# Mutations at the interface between an antibody Fv and a bacterial sulfur carrier

The starting design was an antibody Fv that engaged the sulfur carrier subunit of a bacterial molybdopterin synthase through both variable domains, VH and VL. All structures and effects on binding described here were computed rather than measured, and they may be mistaken.

Target sequence: MKVKVKFFAILRERAGTGEITKEIRKGSTVAELWEALQRDYSKLAPVDMRLLYAVNQVYVKADYVLKERDEVVFVPPVSGGS

Starting design: VH: QVQLQESGPGLVKPSETLSLTCTVSGFSITGYRWHWVRQAPGKGLEWLGVILVGWPPEYNTPFTSRLTISVDTSKNQFSLKLSSVTAADTAVYYCARLSIYPHDHWGQGTLVTVSS VL: EIVLTQSPDFQSVTPKEKVTITCRASQSVSNALHWYQQKPDQSPKLLIKHASTLESGIPSRFSGSGSGTDFTLTINSLEAEDAATYYCQQYFKSPTTFGQGTKLEIK

Backbone model:
């Protein structure tokens, strides 16, 4: 299944892009997607900060199960407000 | 549609605690980051802090000892308490749901005056 | 904390002119910068997100550019309704901070 991933702030800088389409296995969680992205983008692998996950503009927990065409955003919690 | 409304006393005495509540309608308060921003008369915008249900609040550095942001999910509300206020805390206080994602929504703001 | 310095603080402008407002960050904020418009007695309104992306419902005469430390808000062909105070905001690093504001008035 395919999901859209958007990167902001420091994560955009480390990924070298603001947006990608990622193919993942049906039933994958948002945390599993993050682990897959760390394998694809070596500069994301050393991220040791606690992340926030958003799916379709709503913050979710790490165990949220993704659906086809979900829009996923990863946000460092220290990237303040807006 | 999302609506935010600030409420609380418009006048607070020096050394007391400023207390405001933001009532959220149109959306559940769960799953979004909720901010407090203030603006002293004739001055710029100052970010105070943010809360996400299930996570510790984040505060702007000058306020870490005086500011508490909390949430009441049963009332779909989040709140601000600022202790030991002075005249420098006189401002319009805004509650907001700010983007990165999702889109911004702001309350209309409420003026709080700190005066004897 | 990251300080945002806007220029100018104040500008008196004529309708239909091009207006440029700058925002300089004390350190790189990548593209993690928003622009807001605030009219008297109103809440701030998001104009430009992520340095250059126009927010939905904002007229196309507004545009943003820049990355790193230097950012520009441009109003092509100013309208009378654009008289307001404009703020930049960085969300690269906590605490999020705002510029001091740029007030535009119509001549």
């Amino acid at each position: 299944m395919k999901v859209k991933v958007k990167f902001f702030a420091i994560l955009r800088e480390r990924a070298g892009t603001g947006e990608i389409t990622k193919e993942i296995r049906k039933g994958s969680t948002v945390a599993e997607l993050w682990e897959a992205l760390q394998r694809d983008y070596s500069k994301l692998a050393p991220v040791d900060m606690r992340l926030l996950y958003a799916v379709n503009q709503v913050y979710v927990k790490a165990d949220y199960v993704l659906k086809e065409r979900d829009e996923v955003v990863f946000v460092p919690p220290v990237s303040g407000g807006s | 549609q999302v609506q935010l409304q600030e409420s609380g006393p418009g006048l607070v005495k020096p050394s007391e605690t400023l207390s405001l509540t933001c009532t959220v309608s149109g959306f559940s308060i769960t799953g979004y980051r909720w901010h407090w921003v203030r603006q002293a008369p004739g001055k710029g915008l100052e970010w105070l802090g943010v809360i996400l249900v299930g996570w510790p609040p984040e505060y702007n550095t000058p306020f870490t000892s005086r500011l508490t942001i909390s949430v009441d999910t049963s009332k779909n509300q989040f709140s601000l308490k600022l202790s030991s206020v002075t005249a420098a805390d006189t401002a319009v206080y805004y509650c907001a749901r700010l983007s990165i994602y999702p889109h911004d929504h702001w309350g209309q703001g409420t003026l709080v005056t700190v005066s004897s | 904390e990251i300080v945002l310095t806007q220029s100018p603080d104040f500008q008196s402008v004529t309708p239909k002119e091009k207006v440029t407002i700058t925002c300089r960050a004390s350190q790189s904020v990548s593209n993690a910068l928003h622009w807001y418009q605030q009219k008297p007695d109103q809440s701030p309104k998001l104009l430009i997100k992520h340095a250059s992306t126009l927010e939905s419902g904002i007229p196309s005469r507004f545009s943003g550019s820049g990355s790193g430390t230097d950012f520009t808000l441009t109003i092509n062909s100013l309208e009378a309704e654009d008289a307001a105070t404009y703020y930049c905001q960085q969300y690269f690093k906590s605490p999020t901070t705002f510029g001091q504001g740029t007030k535009l008035e119509i001549k």

Residues were numbered sequentially along each chain. VH covered target Leu52, Gln57 and Tyr59, and its CDR-H3 reached across to Val73 and Phe8. VL lay against target Phe8, Ala9, Ile10 and Arg12, where a loop ran into a helix, while its CDR-L3 also met the target's C-terminal tail around Val78. Each design was made from the best one so far, the baseline, and compared with it.

## VL and the surface around target Phe8

The first design combined VL Tyr91Ala and Phe92Glu. Tyr91 had only grazed the target, whereas Phe92 had rested on target Ala9 and Ile10 and made a backbone hydrogen bond to Ser79. With both introduced, the predicted verdict was no real change, and the baseline stood. Ala91 contacted target Gly81 and Glu92 bonded to the Ile10 backbone, while VL Ser94 lost its backbone bond with target Val78. Gains and losses may have cancelled.

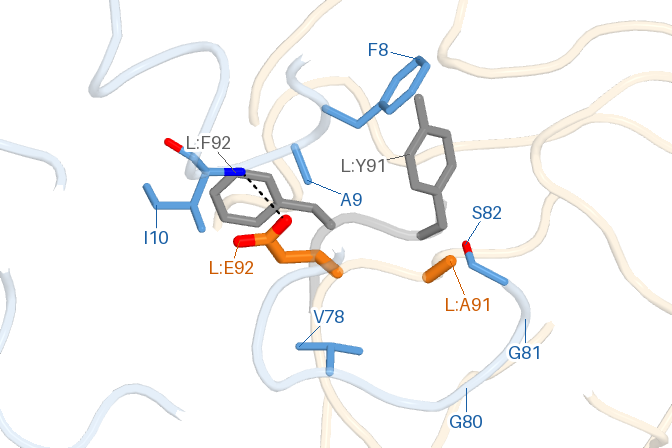
VL Tyr91Ala and Phe92Glu near target Ala9, Ile10 and Gly81, with old side chains gray, new ones orange and target residues blue. Here and below, any dashes link polar atoms that lie close in one sampled model; the text goes by what most predictions agree on, which may be fewer bonds.

VL His50Ile and Ser94Leu replaced a histidine lying against target Phe8 and a serine that touched Val78 and paired with its backbone. With these mutations, the Fv was expected to bind less tightly. No reliable pose emerged, so the loss could not be traced to either site.

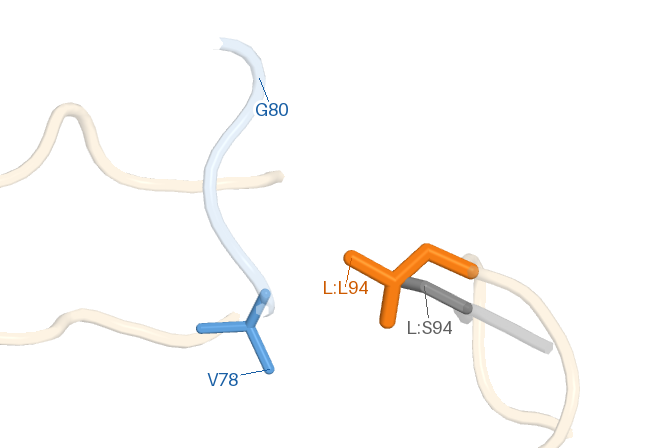
VL Ser94Leu beside target Val78 and Gly80.

VL His50Asp altered the same neighbour of target Phe8 on its own. The target was predicted to find this Fv an essentially unchanged partner, and the mutation was not kept. Asp50 only brushed Phe8, but VL Tyr91 now packed against that ring, perhaps compensating for the smaller side chain.

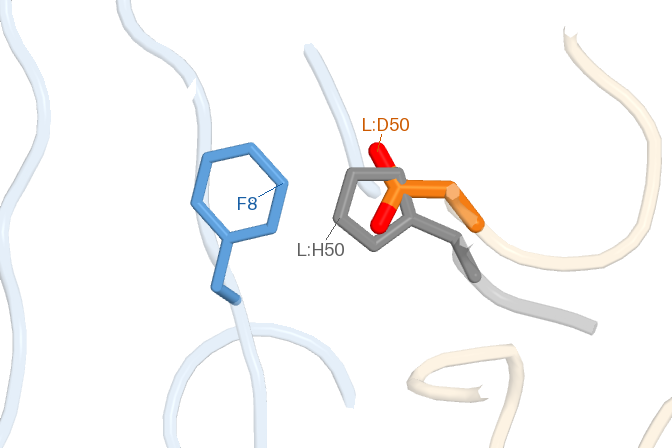
VL His50Asp beside target Phe8.

VL Asn31Asp and His50Arg changed residues that had contacted target Arg12 and Phe8, respectively. Modelled binding moved downward relative to the baseline. An aspartate near an arginine might have seemed favorable, but the pose was too uncertain to show what either new charge did.

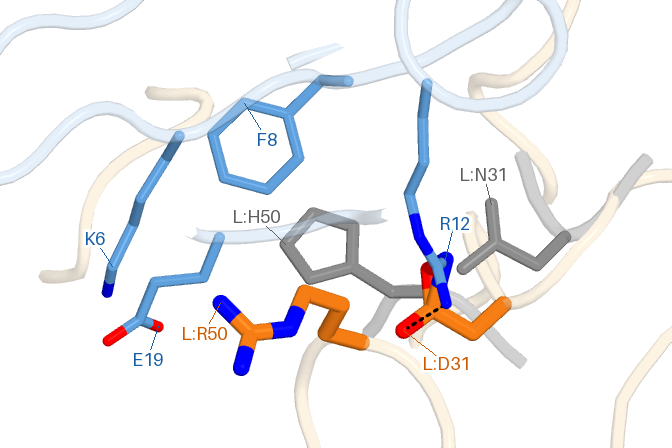
VL Asn31Asp and His50Arg with target Lys6, Phe8, Arg12 and Glu19.

## The first and third CDRs of both chains

Next came VH Gly31Asp and Ile100Arg. Gly31 had shared a backbone hydrogen bond with target Tyr59, and Ile100 had leaned on Phe8. The pair hurt predicted binding and gave no dependable pose. Lost glycine flexibility and a charge placed at a nonpolar contact were both possible causes.

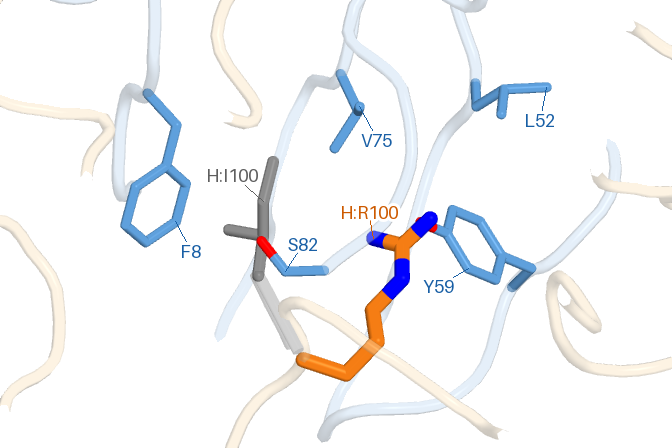
VH Ile100Arg, laid onto the earlier design's pose, with target Phe8, Leu52, Tyr59 and Val75.

VL Ser30Arg and Phe92Ile replaced a serine at the fringe of target Glu13 and the ring covering Ala9 and Ile10. The computed verdict for binding was impairment. The Fv could not be placed with confidence, which left the cause unresolved.

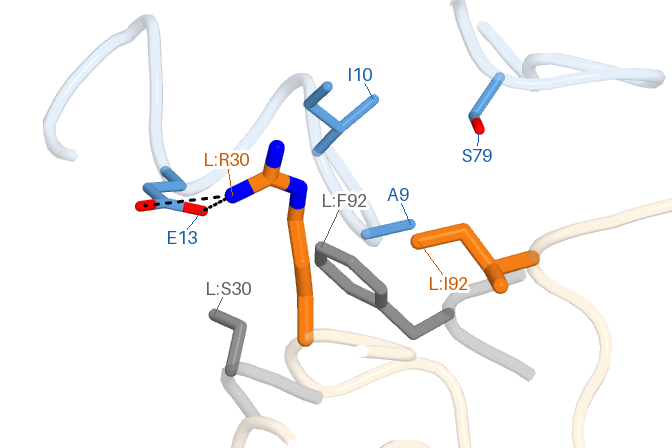
VL Ser30Arg and Phe92Ile with target Ala9, Ile10, Glu13 and Ser79.

VH Ser99Leu was paired with VL Phe92Met. Ser99 had made a backbone hydrogen bond to target Ser82, and Phe92 had covered Ala9 and Ile10. With these mutations, the Fv was expected to bind more tightly, and it became the baseline. Met92 preserved the packing without the bond to target Ser79, while Leu99 found no stable partner. VH His103 gained a hydrogen bond to target Gln57. Flexible methionine may have fitted the start of the helix better, although neither mutation was tested alone.

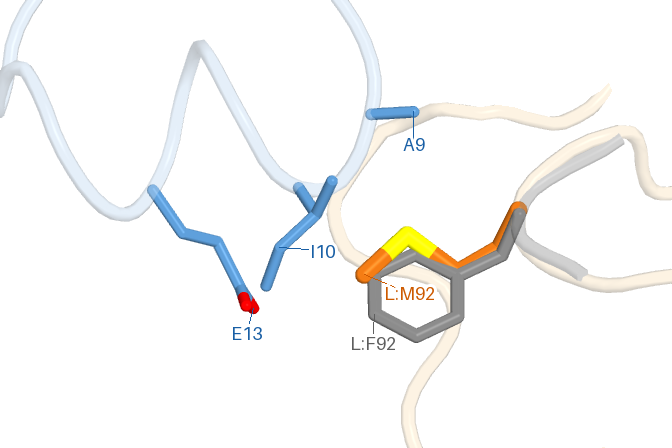
VL Phe92Met with target Ala9, Ile10 and Glu13.

VH Leu99Gly removed that unengaged leucine, and VL Ser28Thr altered a residue that skimmed target Glu13. The target was predicted to find this design much the same partner, so the baseline was retained. Gly99 lightly touched target Ser82, and Thr28 remained marginal. The leucine side chain therefore seemed to contribute little in this setting.

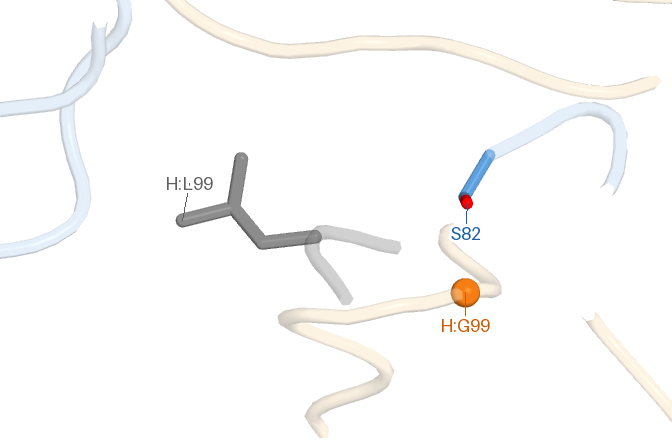
VH Leu99Gly near target Ser82, with the old binder laid onto the new pose.

## The surface around target Tyr59, and CDR-L3

VH Trp55Glu and Leu98Glu introduced two carboxylates. In the baseline, Trp55 had lain against target Leu52 and Lys61, while Leu98 had lacked a persistent contact. Modelled binding moved upward, and both mutations were carried forward. Glu55 still touched target Leu52, and both Glu98 and VH Arg33 now formed hydrogen bonds to target Tyr59. VH Glu58 also bonded to the backbone of target Val78. These polar contacts plausibly outweighed the packing lost by VH Tyr32 and Tyr101, though each mutation's share was unknown.

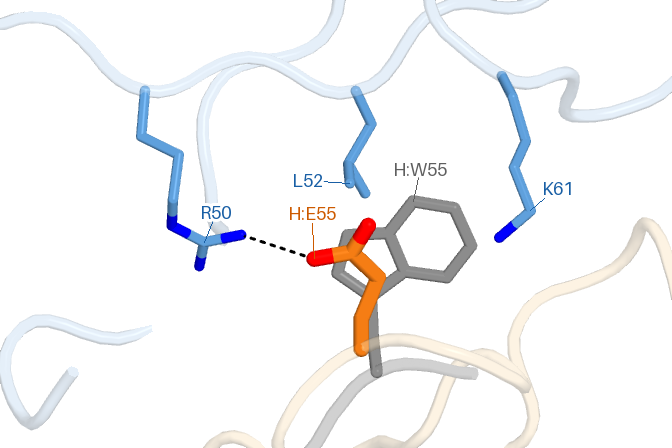
VH Trp55Glu with target Arg50, Leu52 and Lys61.

The following design carried VH Tyr32Arg and Leu99Tyr. Tyr32 had loosely bordered target Gln57, Val58 and Tyr59, and Leu99 had by now settled against Gln57. The combination hurt predicted binding. Both new residues bonded to the Gln57 backbone, and Tyr99 packed against target Ala54, Gln57 and Tyr59. However, the pose shifted: VH Arg33 lost its bond to Tyr59, and VH Leu52 and Glu55 left target Leu52. The added contacts apparently displaced more useful ones.

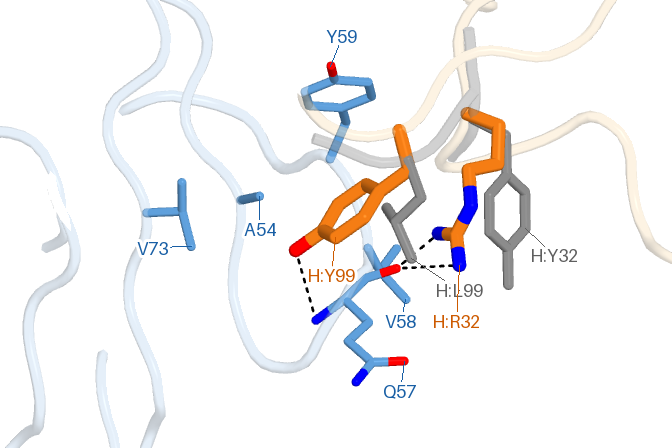
VH Tyr32Arg and Leu99Tyr with target Ala54, Gln57, Val58 and Tyr59.

VH Arg33Ile was combined with VL Met92Trp. Arg33 had packed against target Leu52 and Tyr59 and bonded to the latter, while Met92 had spanned Ala9, Ile10 and Glu13. The predicted verdict was severe impairment. Trp92 kept the same partners and Ile33 touched target Tyr59 and Val78, but the hydrogen bonds to Tyr59 from VH positions 33, 98 and 100 all disappeared. Loss of that network was a likely cause, although the bulk of tryptophan could have contributed.

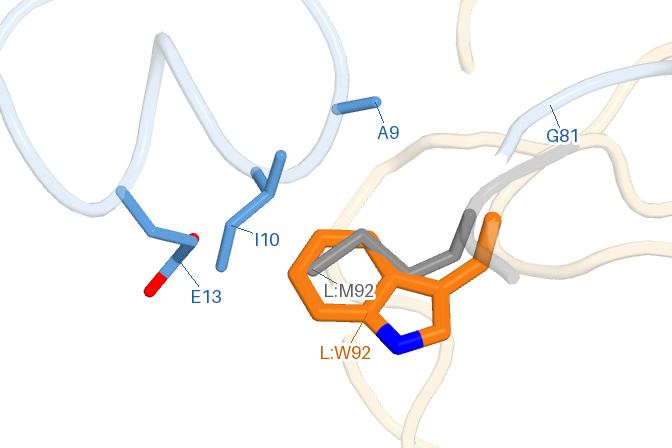
VL Met92Trp with target Ala9, Ile10, Glu13 and Gly81.

VH Arg33Leu and VL Met92Phe changed the same contacts with target Tyr59 and the helix. With this pair, the Fv was expected to bind less tightly. Both replacements retained their packing partners, but leucine could not hydrogen-bond to Tyr59, and the bonds from VH Ile100 to target Tyr59 and VH Glu58 to target Val78 were lost. Nonpolar contact alone seemed a poor substitute for arginine, though undoing the methionine may also have mattered.

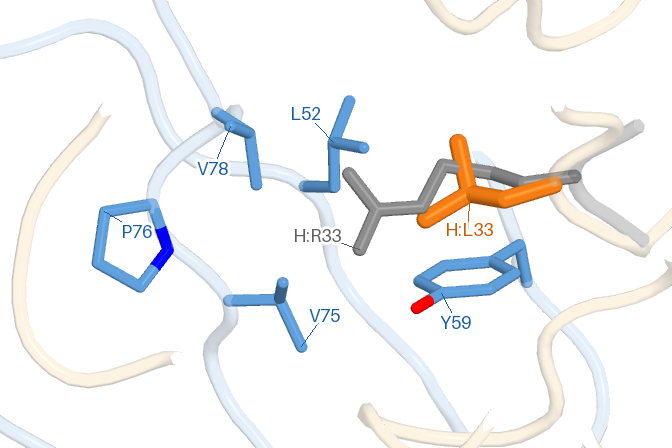
VH Arg33Leu with target Leu52, Tyr59 and Val78.

VH Leu99His and VL Thr96Asn replaced a leucine resting on target Gln57 and a threonine that no longer had a consistent contact. The target was predicted to find the result an equivalent partner, and neither mutation was adopted. His99 added a hydrogen bond to Gln57, while Asn96 stayed unengaged. VH Ile100 exchanged packing partners and lost its backbone bond to target Tyr59, possibly offsetting the gain.

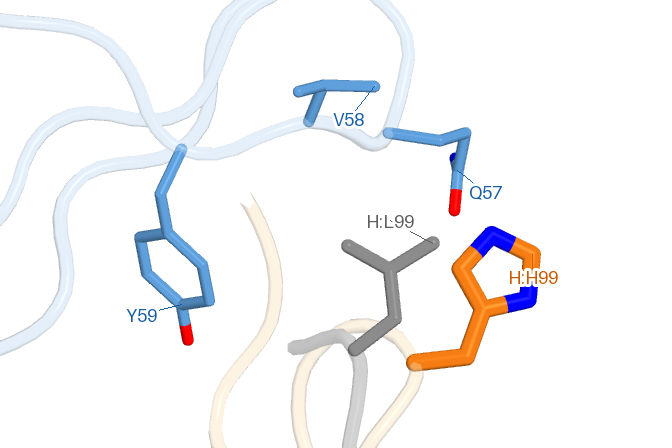
VH Leu99His with target Gln57, Val58 and Tyr59.

VH Tyr32His alone changed the ring that loosely bordered target Gln57, Val58 and Tyr59. Computed binding moved upward, and this design became the baseline. His32 touched those residues just as lightly, so its own contacts did not explain the gain. The effect may have been indirect, since VH Ile100 now packed against target Gln57 and Tyr59, although its backbone bond to Tyr59 and some packing elsewhere were lost.

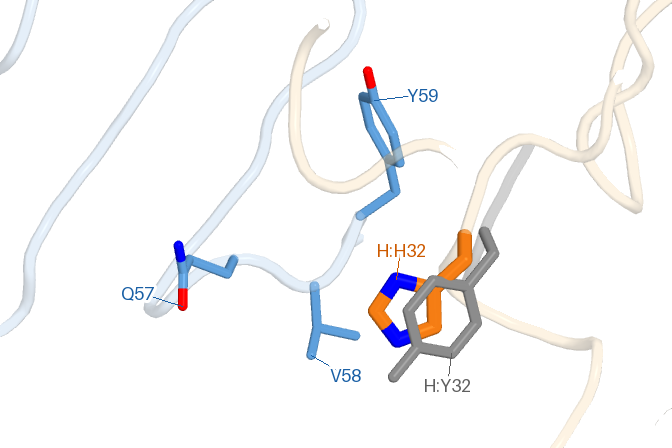
VH Tyr32His with target Gln57, Val58 and Tyr59.

VH Arg33Leu was then examined with VH Tyr101Phe. Arg33 had both touched and bonded to target Tyr59, and Tyr101 had lain against Phe8 and Val75. The pair hurt predicted binding. Leu33 and Phe101 kept that packing, leaving the arginine's hydrogen bond as the evident loss. This agreed with the earlier replacements of Arg33, but a role for the Tyr101 hydroxyl could not be excluded.

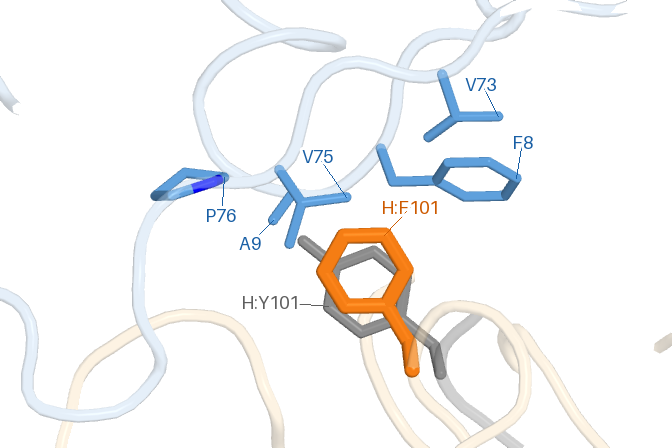
VH Tyr101Phe with target Phe8, Val73 and Val75.

## CDR-H2 and CDR-L1

VH Leu52Gln and VL Asn31Gln replaced a leucine seated against target Leu52 and Tyr59 and an asparagine lying on Arg12. The modelled verdict was severe impairment. Both glutamines made only glancing contact, the pose shifted, and VH Arg33 lost its bond to target Tyr59. A polar amide probably suited the leucine's hydrophobic site poorly, although the longer VL side chain may have shared the blame.

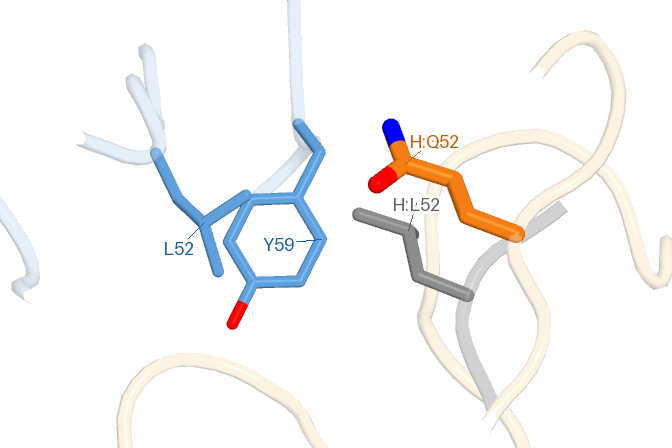
VH Leu52Gln with target Leu52 and Tyr59.

VH Leu52Phe altered the same contact with target Leu52 and Tyr59 in isolation. The target was predicted to find this Fv a far looser partner. Phe52 still reached both residues, but VH Arg33 lost its bond to Tyr59, and VH Glu55 and Ile100 lost their packing against target Leu52 and Tyr59, respectively. The larger, rigid ring presumably disturbed its neighbours, suggesting that shape mattered here as well as hydrophobicity.

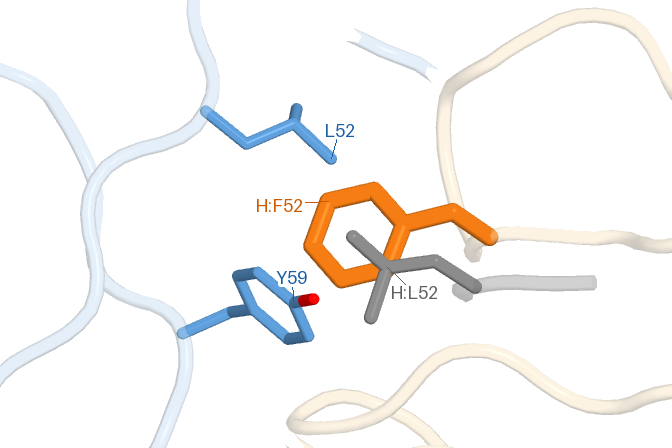
VH Leu52Phe with target Leu52 and Tyr59.

## The interface as a whole

The best design carried VH Tyr32His, Trp55Glu, Leu98Glu and Ser99Leu together with VL Phe92Met. It was predicted to bind far better than the starting design, and its interface was modelled with confidence.

Final design: VH: QVQLQESGPGLVKPSETLSLTCTVSGFSITGHRWHWVRQAPGKGLEWLGVILVGEPPEYNTPFTSRLTISVDTSKNQFSLKLSSVTAADTAVYYCARELIYPHDHWGQGTLVTVSS VL: EIVLTQSPDFQSVTPKEKVTITCRASQSVSNALHWYQQKPDQSPKLLIKHASTLESGIPSRFSGSGSGTDFTLTINSLEAEDAATYYCQQYMKSPTTFGQGTKLEIK

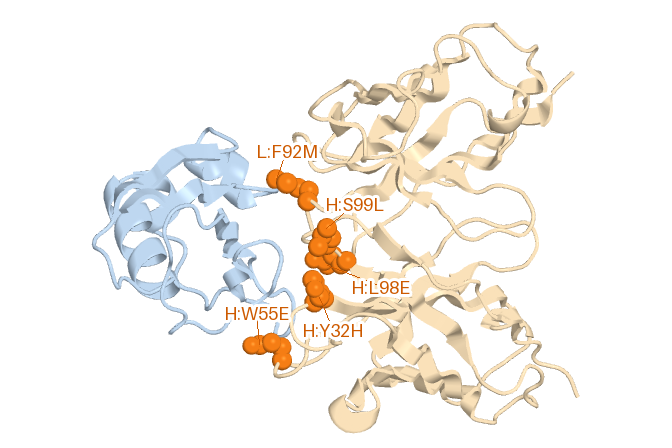
The final complex, with the target pale blue, the binder pale orange and side chains that differ from the start as orange spheres.

The predictions favored a binder that surrounded target Tyr59 with both polar and nonpolar contacts: hydrogen bonds from VH Arg33, Glu98 and the Gly31 backbone, and aliphatic packing from VH Leu52 and Ile100. Histidine was preferred to tyrosine at neighbouring VH position 32, while the benefit of Glu98 was seen only together with Glu55. At a second patch, the rings of VH Tyr101 and VL His50 met target Phe8, and the flexible VL Met92 covered Ala9, Ile10 and Glu13. Small polar residues, VL Ser30, Asn31 and Ser94, lined the edges at target Arg12 and Val78.

There was some latitude at VH position 99, where designs with glycine or histidine matched those with leucine, and at VL position 50, which accepted aspartate. The clearest single change to avoid was phenylalanine at VH position 52. The predictions also disfavored every design with a nonpolar residue in place of VH Arg33, and those with glutamine at VH position 52, arginine at VH position 100, or isoleucine or arginine at VL position 50, although each of these carried a second mutation. Overall, they favored preserving the arrangement around target Tyr59 over adding contacts at its expense.